# Designing a minibinder against an ArsR family transcriptional regulator

The target is an ArsR family transcriptional regulator.

Target sequence: MANQQPRLDQVFAALADPTRRAIVMRLCAGEASVGELAEPFDMALPSFMKHIHVLELSGLVQSEKSGRVRTCRLSPEALVGAEDWFQHQRAIWEARLDRFEAYVMKLKQEKAAAKRPAKTTEKTTNKPSKRKGT

Starting binder: HPSPLEVLYMATPGMLKYARRFARRVKSFIDTLKELVEMSGGDPELKEQVRVLSILHDQLLEAIKNEDFLKIPQVLSATDEYMKKVLQ

Predicted complex (target, then binder):
């Protein structure tokens, strides 16, 4: 491992605040200037910049200044960590889906073995029709 | 309460694609369970499973339609927890 994983305790602390969660969600859709990120919030810019600073220290957000514009984006390291988490979580969900499929198929086999026509009835007409196994 | 990494992953493009695939598998379970309810003459335990999974499936489809990346993993996890409970 060439790099340390994201500092999870700092990441958790950074995302404990709803304003910071909203900033991260917006950045998931693409990079944005500080001005763009601050627009939906009714707070002074210095107060907003404190949120950006916390997100930067946690490793979630990177910013760069070009001229008078500061642009923020999600850290590449944070995206790698999120992808690793997803692969792990996906494996858990897939294993559960496989077990639930086996459960449902076992029930299907048991009910089919026990099924008698008397449980379901269908009136027969004089024209061709699809029949249930009654 | 989702972990910080769950919040980050909610926003990646892979979550939406996976959520659609997950929804398809759950739909297949619901359809088979509905058939079993009919074959059993209305087994109440199976009817409850159809009811709960259908609610969760509908919530997932709505979250996918709205691209609600915060809601999607919540519904995936809730569906997983319900299936875990049924399998115990």
């Amino acid at each position: 491992m060439a790099n340390q994983q994201p500092r999870l305790d700092q990441v958790f602390a950074a995302l404990a605040d709803p304003t910071r969660r909203a900033i991260v969600m917006r950045l998931c859709a693409g990079e944005a200037s500080v001005g763009e990120l601050a627009e939906p919030f009714d707070m002074a810019l210095p107060s907003f910049m404190k949120h950006i600073h916390v997100l930067e220290l946690s490793g979630l957000v990177q910013s760069e200044k070009s001229g008078r514009v500061r642009t923020c984006r999600l850290s590449p390291e944070a995206l790698v960590g999120a992808e690793d988490w997803f692969q792990h979580q996906r494996a858990i969900w897939e294993a559960r889906l496989d077990r639930f499929e086996a459960y449902v198929m076992k029930l299907k086999q048991e009910k089919a073995a026990a099924k008698r026509p008397a449980k379901t009835t269908e009136k027969t007409t004089n024209k061709p029709s699809k029949r249930k196994g009654t | 309460h989702p972990s910080p990494l769950e919040v980050l992953y909610m926003a990646t493009p892979g979550m939406l694609k996976y959520a659609r695939r997950f929804a398809r598998r759950v739909k297949s379970f619901i359809d088979t369970l509905k058939e079993l309810v009919e074959m059993s003459g209305g087994d109440p335990e199976l009817k409850e499973q159809v009811r709960v999974l259908s609610i969760l499936h509908d919530q997932l489809l709505e979250a996918i339609k709205n691209e609600d990346f915060l809601k999607i993993p919540q519904v995936l996890s809730a569906t997983d927890e319900y299936m875990k409970k049924v399998l115990q």

All structures and outcomes below are computed predictions that have not been verified by measurement.

## Step 1

Q: Is mutating binder Tyr9 to Asp, Arg20 to Lys and Thr32 to Glu predicted to be affinity-enhancing, affinity-reducing or neutral?

A: Neutral, so the parent sequence, meaning the best design so far, stays unchanged. In the binder's first helix, Glu32 keeps threonine's contact with target Val104 and adds a salt bridge to Lys108, for no net benefit. Positions 9 and 20 make no steady target contact.

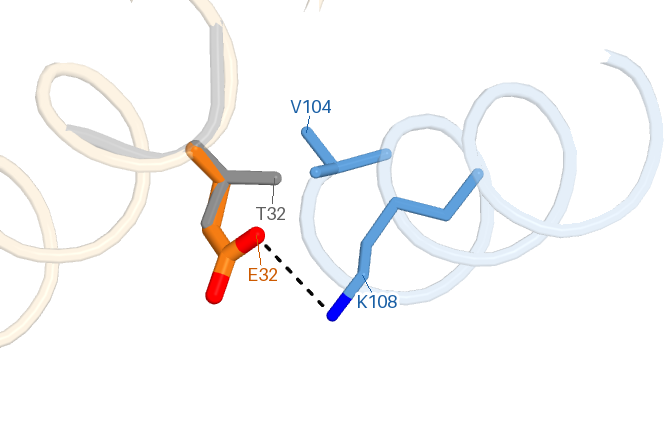
Thr32 to Glu is overlaid near target Val104 and Lys108, with the old side chain gray, the new one orange and target residues blue. Throughout, dashed lines are the polar contacts of just the one model drawn; a bond that most other predictions lack is treated as absent in the text.

## Step 2

Q: Should the Met15 to Ile variant bind worse than the parent sequence?

A: No, predicted binding is about the same, and the mutation is dropped. Both side chains rest against target Phe86 from the first helix. Branched isoleucine also reaches target Phe12, which alone is not enough to help.

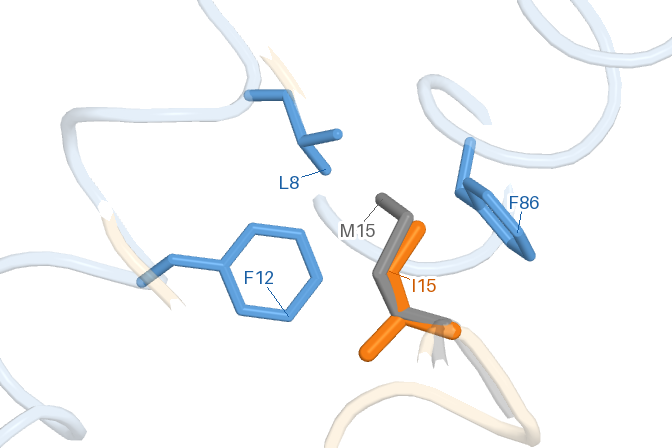
Met15 to Ile is overlaid near target Phe12 and Phe86.

## Step 3

Q: If Leu5 to Ala, Glu6 to Asp and Met83 to Leu were the only changes, would binding remain the same?

A: Yes, roughly, in the model, so the parent sequence stays. In the third helix, Leu83 keeps methionine's contacts with target Arg96 and Phe100 but loses Leu97. Binder Ala5 picks up target Cys28, while position 6 stays outside the interface.

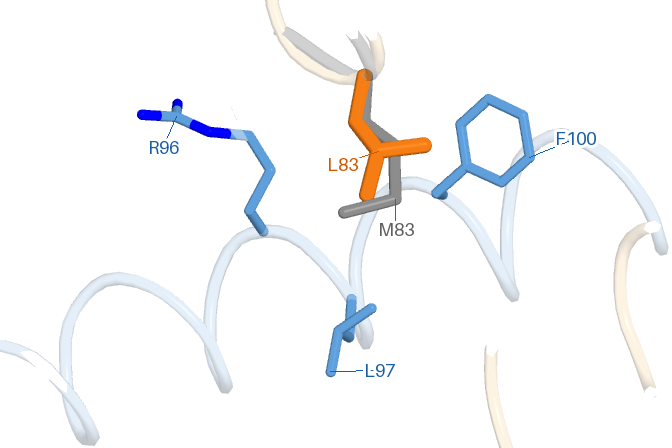
Met83 to Leu is overlaid near target Arg96, Leu97 and Phe100.

## Step 4

Q: Is predicted binding gained or reduced with Ala11 to Leu and Met15 to Ile?

A: Gained, and both mutations enter the parent sequence. Ala11 has no steady contact, whereas leucine reaches from the first helix to target Phe12, Ala82, Glu83 and Phe86. Ile15 shares those two aromatic rings. Since Ile15 alone is neutral, the gain probably comes from Leu11 covering this largely hydrophobic patch, perhaps with its neighbour's help.

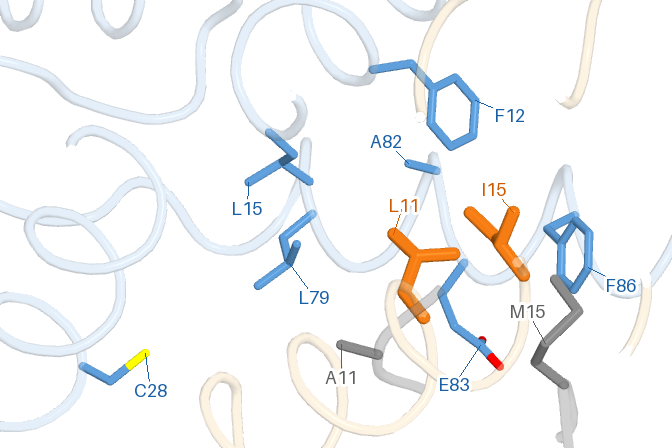
Ala11 to Leu and Met15 to Ile appear with target Phe12, Ala82, Glu83 and Phe86.

## Step 5

Q: Does the model class Leu76 to Met as affinity-enhancing, affinity-reducing or neutral?

A: Affinity-enhancing, and Met76 is carried forward. Either residue lies against target Trp93 from the third helix, but flexible methionine may fit the ring better. Elsewhere, binder Thr12 gains contact with target Leu15 and Arg21.

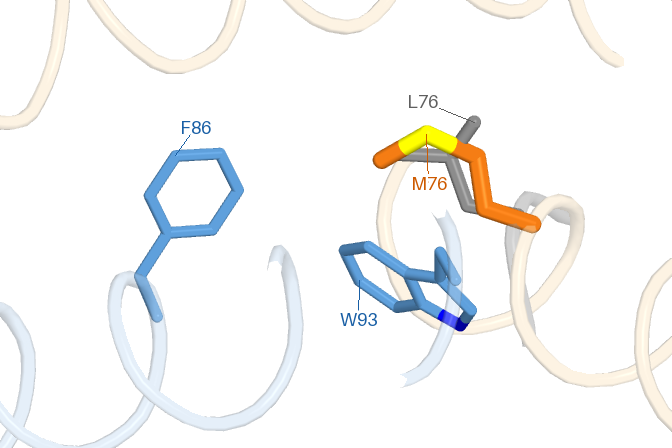
Leu76 to Met appears with target Phe86 and Trp93.

## Step 6

Q: Should a variant with Gly14 to Arg, Arg25 to Leu and Lys84 to Thr bind worse than the parent sequence?

A: Yes, far worse by prediction, and the binder can no longer be placed reliably. Arg25, in the first helix, forms salt bridges with target Glu94, Asp98 and Glu101, which leucine cannot do. That loss is a likely cause, though replacing Gly14, near target Phe86, or Lys84, against target Arg96, may contribute.

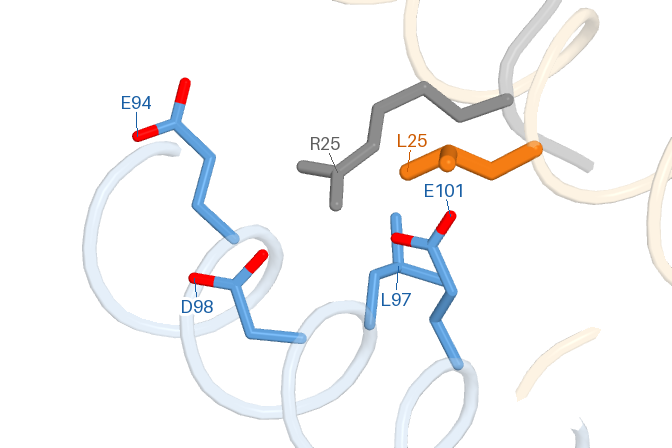
Arg25 to Leu appears with target Glu94, Leu97, Asp98 and Glu101.

## Step 7

Q: With only Arg25 to Ile and Asp80 to Gln, would binding remain the same?

A: No, it is predicted to fall sharply, again without a trustworthy binding position. Arg25's salt bridges go, as does the one from binder Asp80 to target Arg96. Charge pairing appears important here, although neither mutation is tested alone.

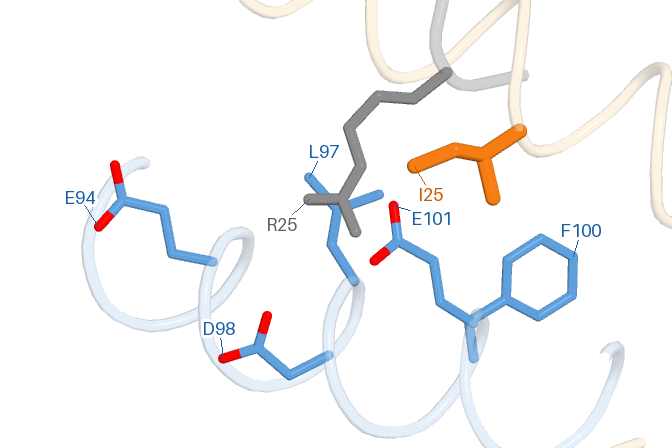
Arg25 to Ile appears with target Glu94, Leu97, Asp98 and Glu101.

## Step 8

Q: Is binding gained or reduced with Asp31 to Glu?

A: Neither; the prediction is essentially unchanged, and Asp31 stays. This first-helix position keeps its charge and has no steady target contact with either side chain.

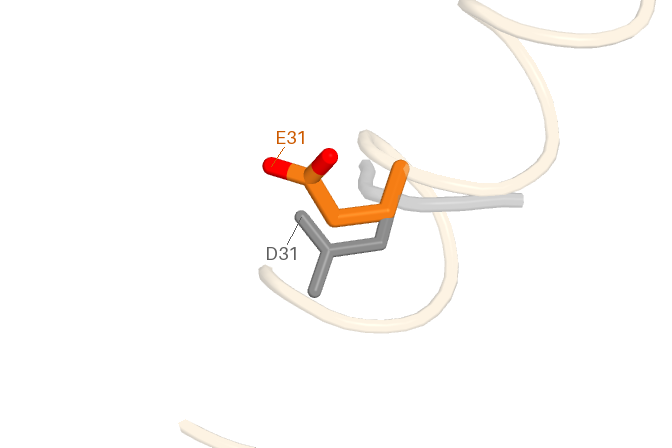
Asp31 to Glu appears with no target residue close enough to draw.

## Step 9

Q: Is Tyr18 to Thr with Met76 to Leu expected to enhance affinity, reduce it or be neutral?

A: Reduce it. In the first helix, small Thr18 still touches target Phe86 and Arg90, but loses tyrosine's contact with Trp93 and its hydrogen bond to Glu94. Binder Leu76 still meets Trp93 but undoes step 5, so both mutations may cost something.

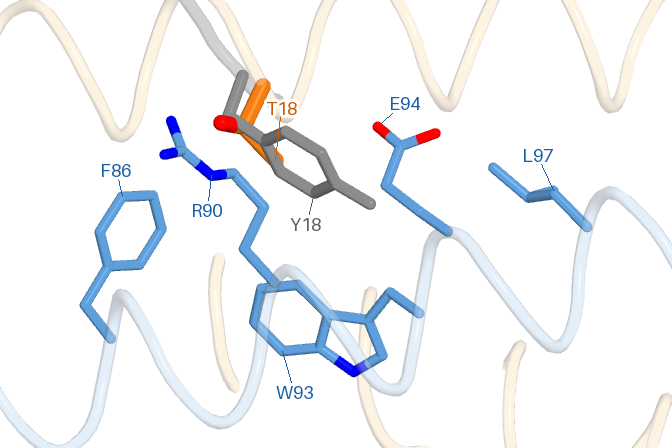
Tyr18 to Thr appears with target Phe86, Arg90, Trp93 and Glu94.

## Step 10

Q: Should the Phe69 to Met variant bind worse than the parent sequence?

A: Yes, it is predicted to bind much worse. Phe69, in the third helix, presses against target Ala16 and Arg21, while methionine only grazes Phe12 and Ala16. Being hydrophobic seems insufficient here, and the ring's broad shape probably matters.

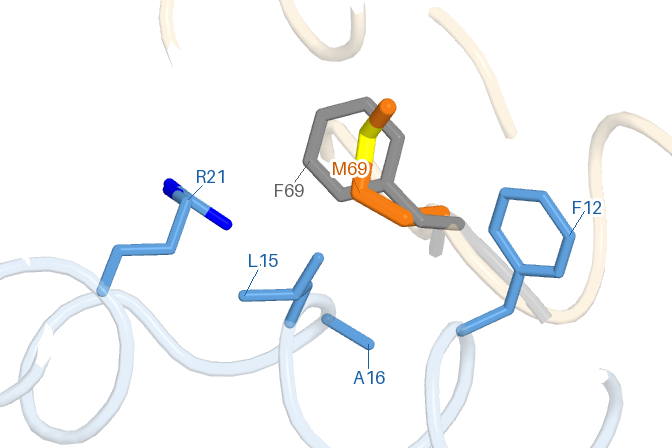
Phe69 to Met appears with target Phe12, Leu15, Ala16 and Arg21.

## Step 11

Q: Would binding stay the same with Arg25 to Tyr, Phe29 to His and Thr32 to Leu?

A: No, modelled binding drops steeply, and the binder shifts on the target. Tyr25 touches target Trp93 and Leu97 but forms no salt bridges. His29 keeps target Phe100 while losing Leu97 and Glu101. Leu32 reaches beyond target Val104 to Phe100 and Glu101, which apparently cannot compensate.

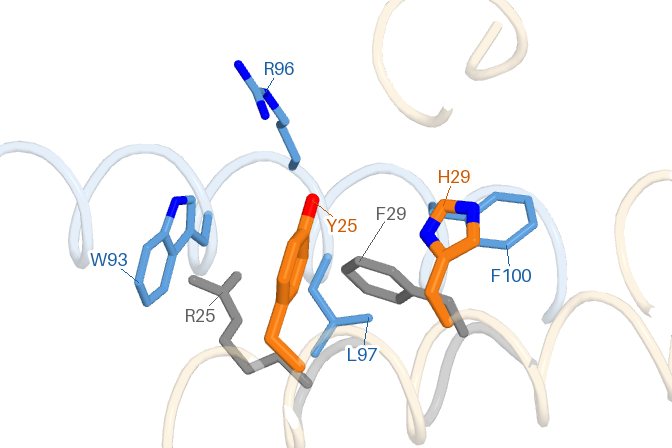
Arg25 to Tyr and Phe29 to His are overlaid near target Trp93, Leu97 and Phe100.

## Step 12

Q: Is predicted binding gained or reduced with Leu8 to Ala and Leu70 to Ala?

A: Greatly reduced. In the first helix, Leu8 covers target Val24, Met25 and Leu79; in the third, Leu70 covers target Asp9, Phe12 and Ala13. Ala8 hardly reaches the target and Ala70 loses steady contact, probably leaving hydrophobic surface uncovered.

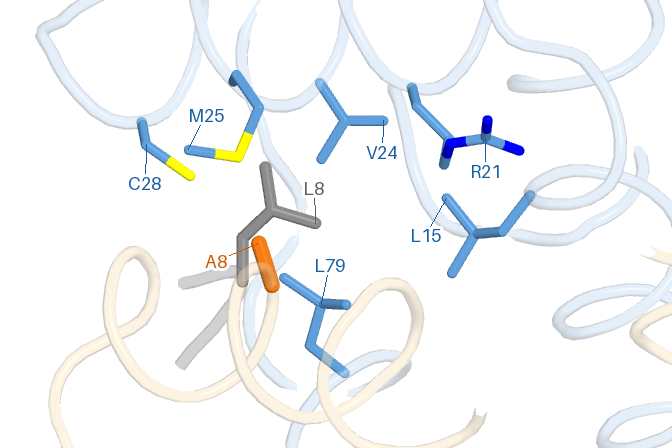
Leu8 to Ala appears with target Val24, Met25 and Leu79.

## Step 13

Q: Is the combination of Tyr18 to Trp, Phe29 to Asn and Gln49 to Met affinity-enhancing, affinity-reducing or neutral?

A: Strongly affinity-reducing, by prediction. Trp18 keeps the hydrogen bond to target Glu94 but loses Phe86, and polar Asn29 loses target Leu97. In the second helix, Met49 touches target Tyr103 without glutamine's hydrogen bond. Any of these losses could contribute.

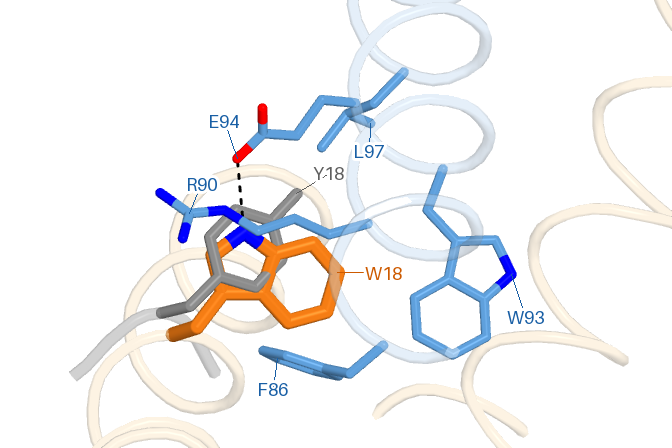
Tyr18 to Trp appears with target Phe86, Arg90, Trp93 and Glu94.

## Step 14

Q: Should Ile15 to Val, Leu33 to Phe and Leu36 to Tyr make binding worse than in the parent sequence?

A: Yes, worse in the model. Shorter Val15 loses target Phe12, and Tyr36 loses target Leu107, although Phe33 adds target Phe100 and Tyr103. Binder Pro4, Val7 and Leu8 also lose contacts, so these first-helix mutations may disturb how the whole helix sits.

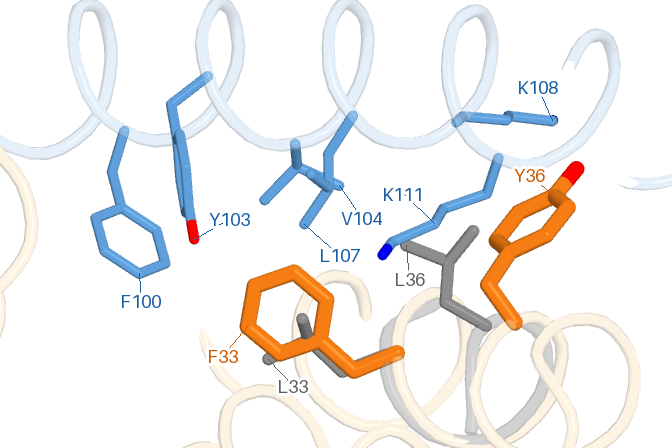
Leu36 to Tyr and Leu33 to Phe appear with target Phe100, Tyr103, Val104, Leu107, Lys108 and Lys111.

## Step 15

Q: If Leu5 to Gln, Tyr9 to Asn and Pro73 to Val were the only differences, would binding remain the same?

A: No, it is predicted to increase, and all three join the parent sequence. Gln5 keeps target Cys28 and adds Met25, which binder position 9 only brushes before and after. Val73 keeps target Trp85 and adds Phe12, and removing proline may also steady the third helix. No single mutation can take the credit.

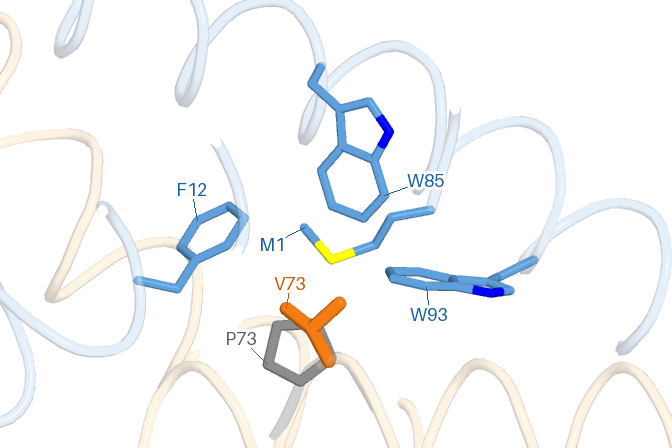
Pro73 to Val appears with target Phe12 and Trp85.

## Step 16

Q: Is predicted binding gained or reduced with Leu33 to Tyr, Met76 to Tyr and Met83 to Phe?

A: Reduced. The new rings keep their predecessors' contacts, and Tyr33 adds target Phe100. However, binder Tyr18 and Phe22 both lose target Trp93, suggesting that the added bulk disrupts packing around that tryptophan.

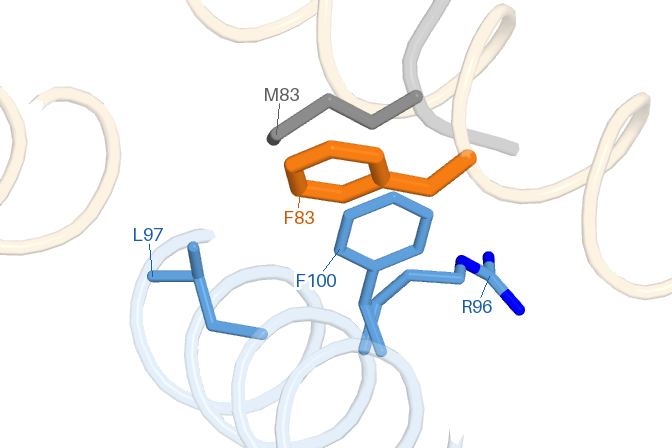
Met83 to Phe appears with target Arg96, Leu97 and Phe100.

## Step 17

Q: Does Leu36 to Glu count as affinity-enhancing, affinity-reducing or neutral?

A: Neutral in the model, so Leu36 stays. Glutamate keeps contact with target Leu107 and Lys111 and adds Lys108, while binder Met39 loses Lys111. The negative charge looks suited to these lysines, but no salt bridge appears.

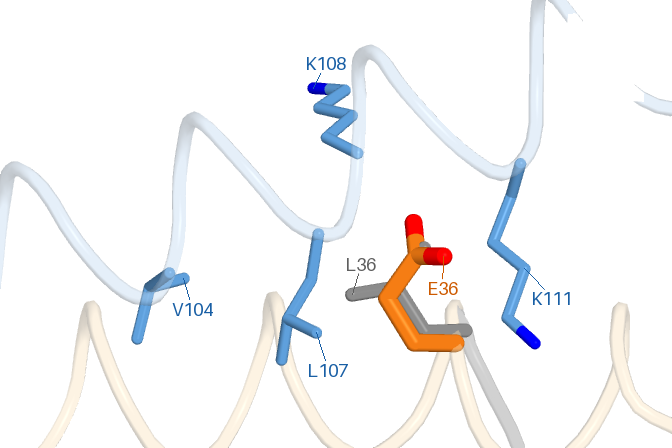
Leu36 to Glu appears with target Leu107, Lys108 and Lys111.

## Step 18

Q: Should the Phe69 to Asn variant bind worse than the parent sequence?

A: Yes, predicted binding is far worse. Phe69 now nestles against target Phe12, Leu15, Ala16 and Arg21, a patch that small, polar asparagine only skims. As in step 10, the ring seems necessary to fill this site.

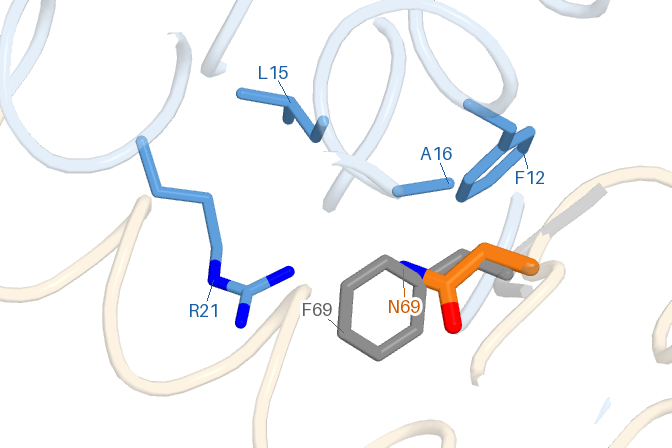
Phe69 to Asn appears with target Phe12, Leu15, Ala16 and Arg21.

## Step 19

Q: If Val86 to Glu were the only change, would binding remain the same?

A: Yes, about the same by prediction, and Val86 stays. Valine contacts target Phe100 and Tyr103, whereas glutamate scarcely reaches Phe100. The contacts do not explain why that loss is tolerated.

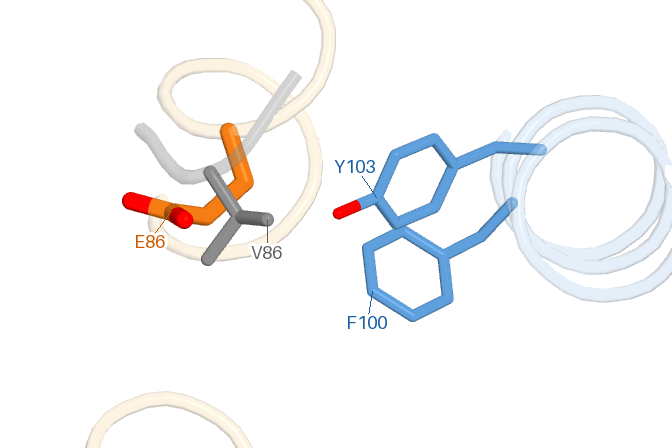
Val86 to Glu appears with target Phe100 and Tyr103.

## What this target wants from a binder

The best design comes from step 15 and is predicted to bind far better than the start. It carries Leu5 to Gln, Tyr9 to Asn, Ala11 to Leu, Met15 to Ile, Pro73 to Val and Leu76 to Met.

Final binder: HPSPQEVLNMLTPGILKYARRFARRVKSFIDTLKELVEMSGGDPELKEQVRVLSILHDQLLEAIKNEDFLKIVQVMSATDEYMKKVLQ

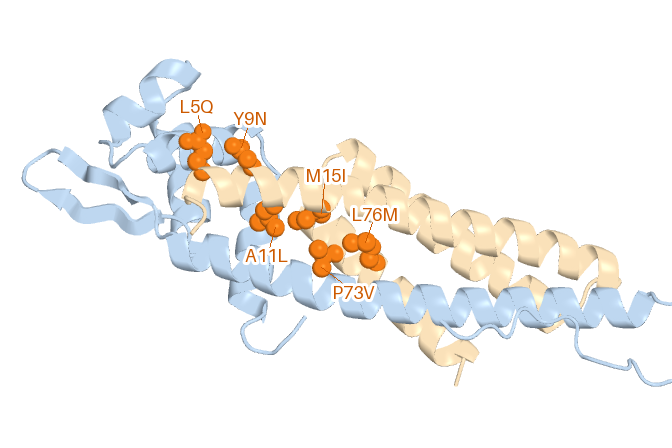
The final complex has the target in pale blue and the binder in pale orange, with side chains that differ from the start as orange spheres.

The predictions favor hydrophobic coverage around target Phe12, Ala16, Val24 and Phe86. Binder Phe69 has the clearest support, followed by Leu11 beside Ile15. Evidence for binder Leu8, Leu70 and Val73 comes from combined mutations.

Around target Trp93, they favor flexible Met76 and, less certainly, hydrogen-bonding Tyr18 on the binder. Combined mutations also support keeping binder Arg25 opposite target Glu94, Asp98 and Glu101, binder Asp80 opposite target Arg96, and binder Phe29 against target Leu97 and Phe100.

The modelled results argue against replacing the ring at binder position 69, removing the charge at 25, shrinking the leucines at 8 and 70 together, or crowding aromatics into 33, 76 and 83 at once. Variants with glutamate at 31, 32, 36 or 86 are tolerated but bring no predicted gain.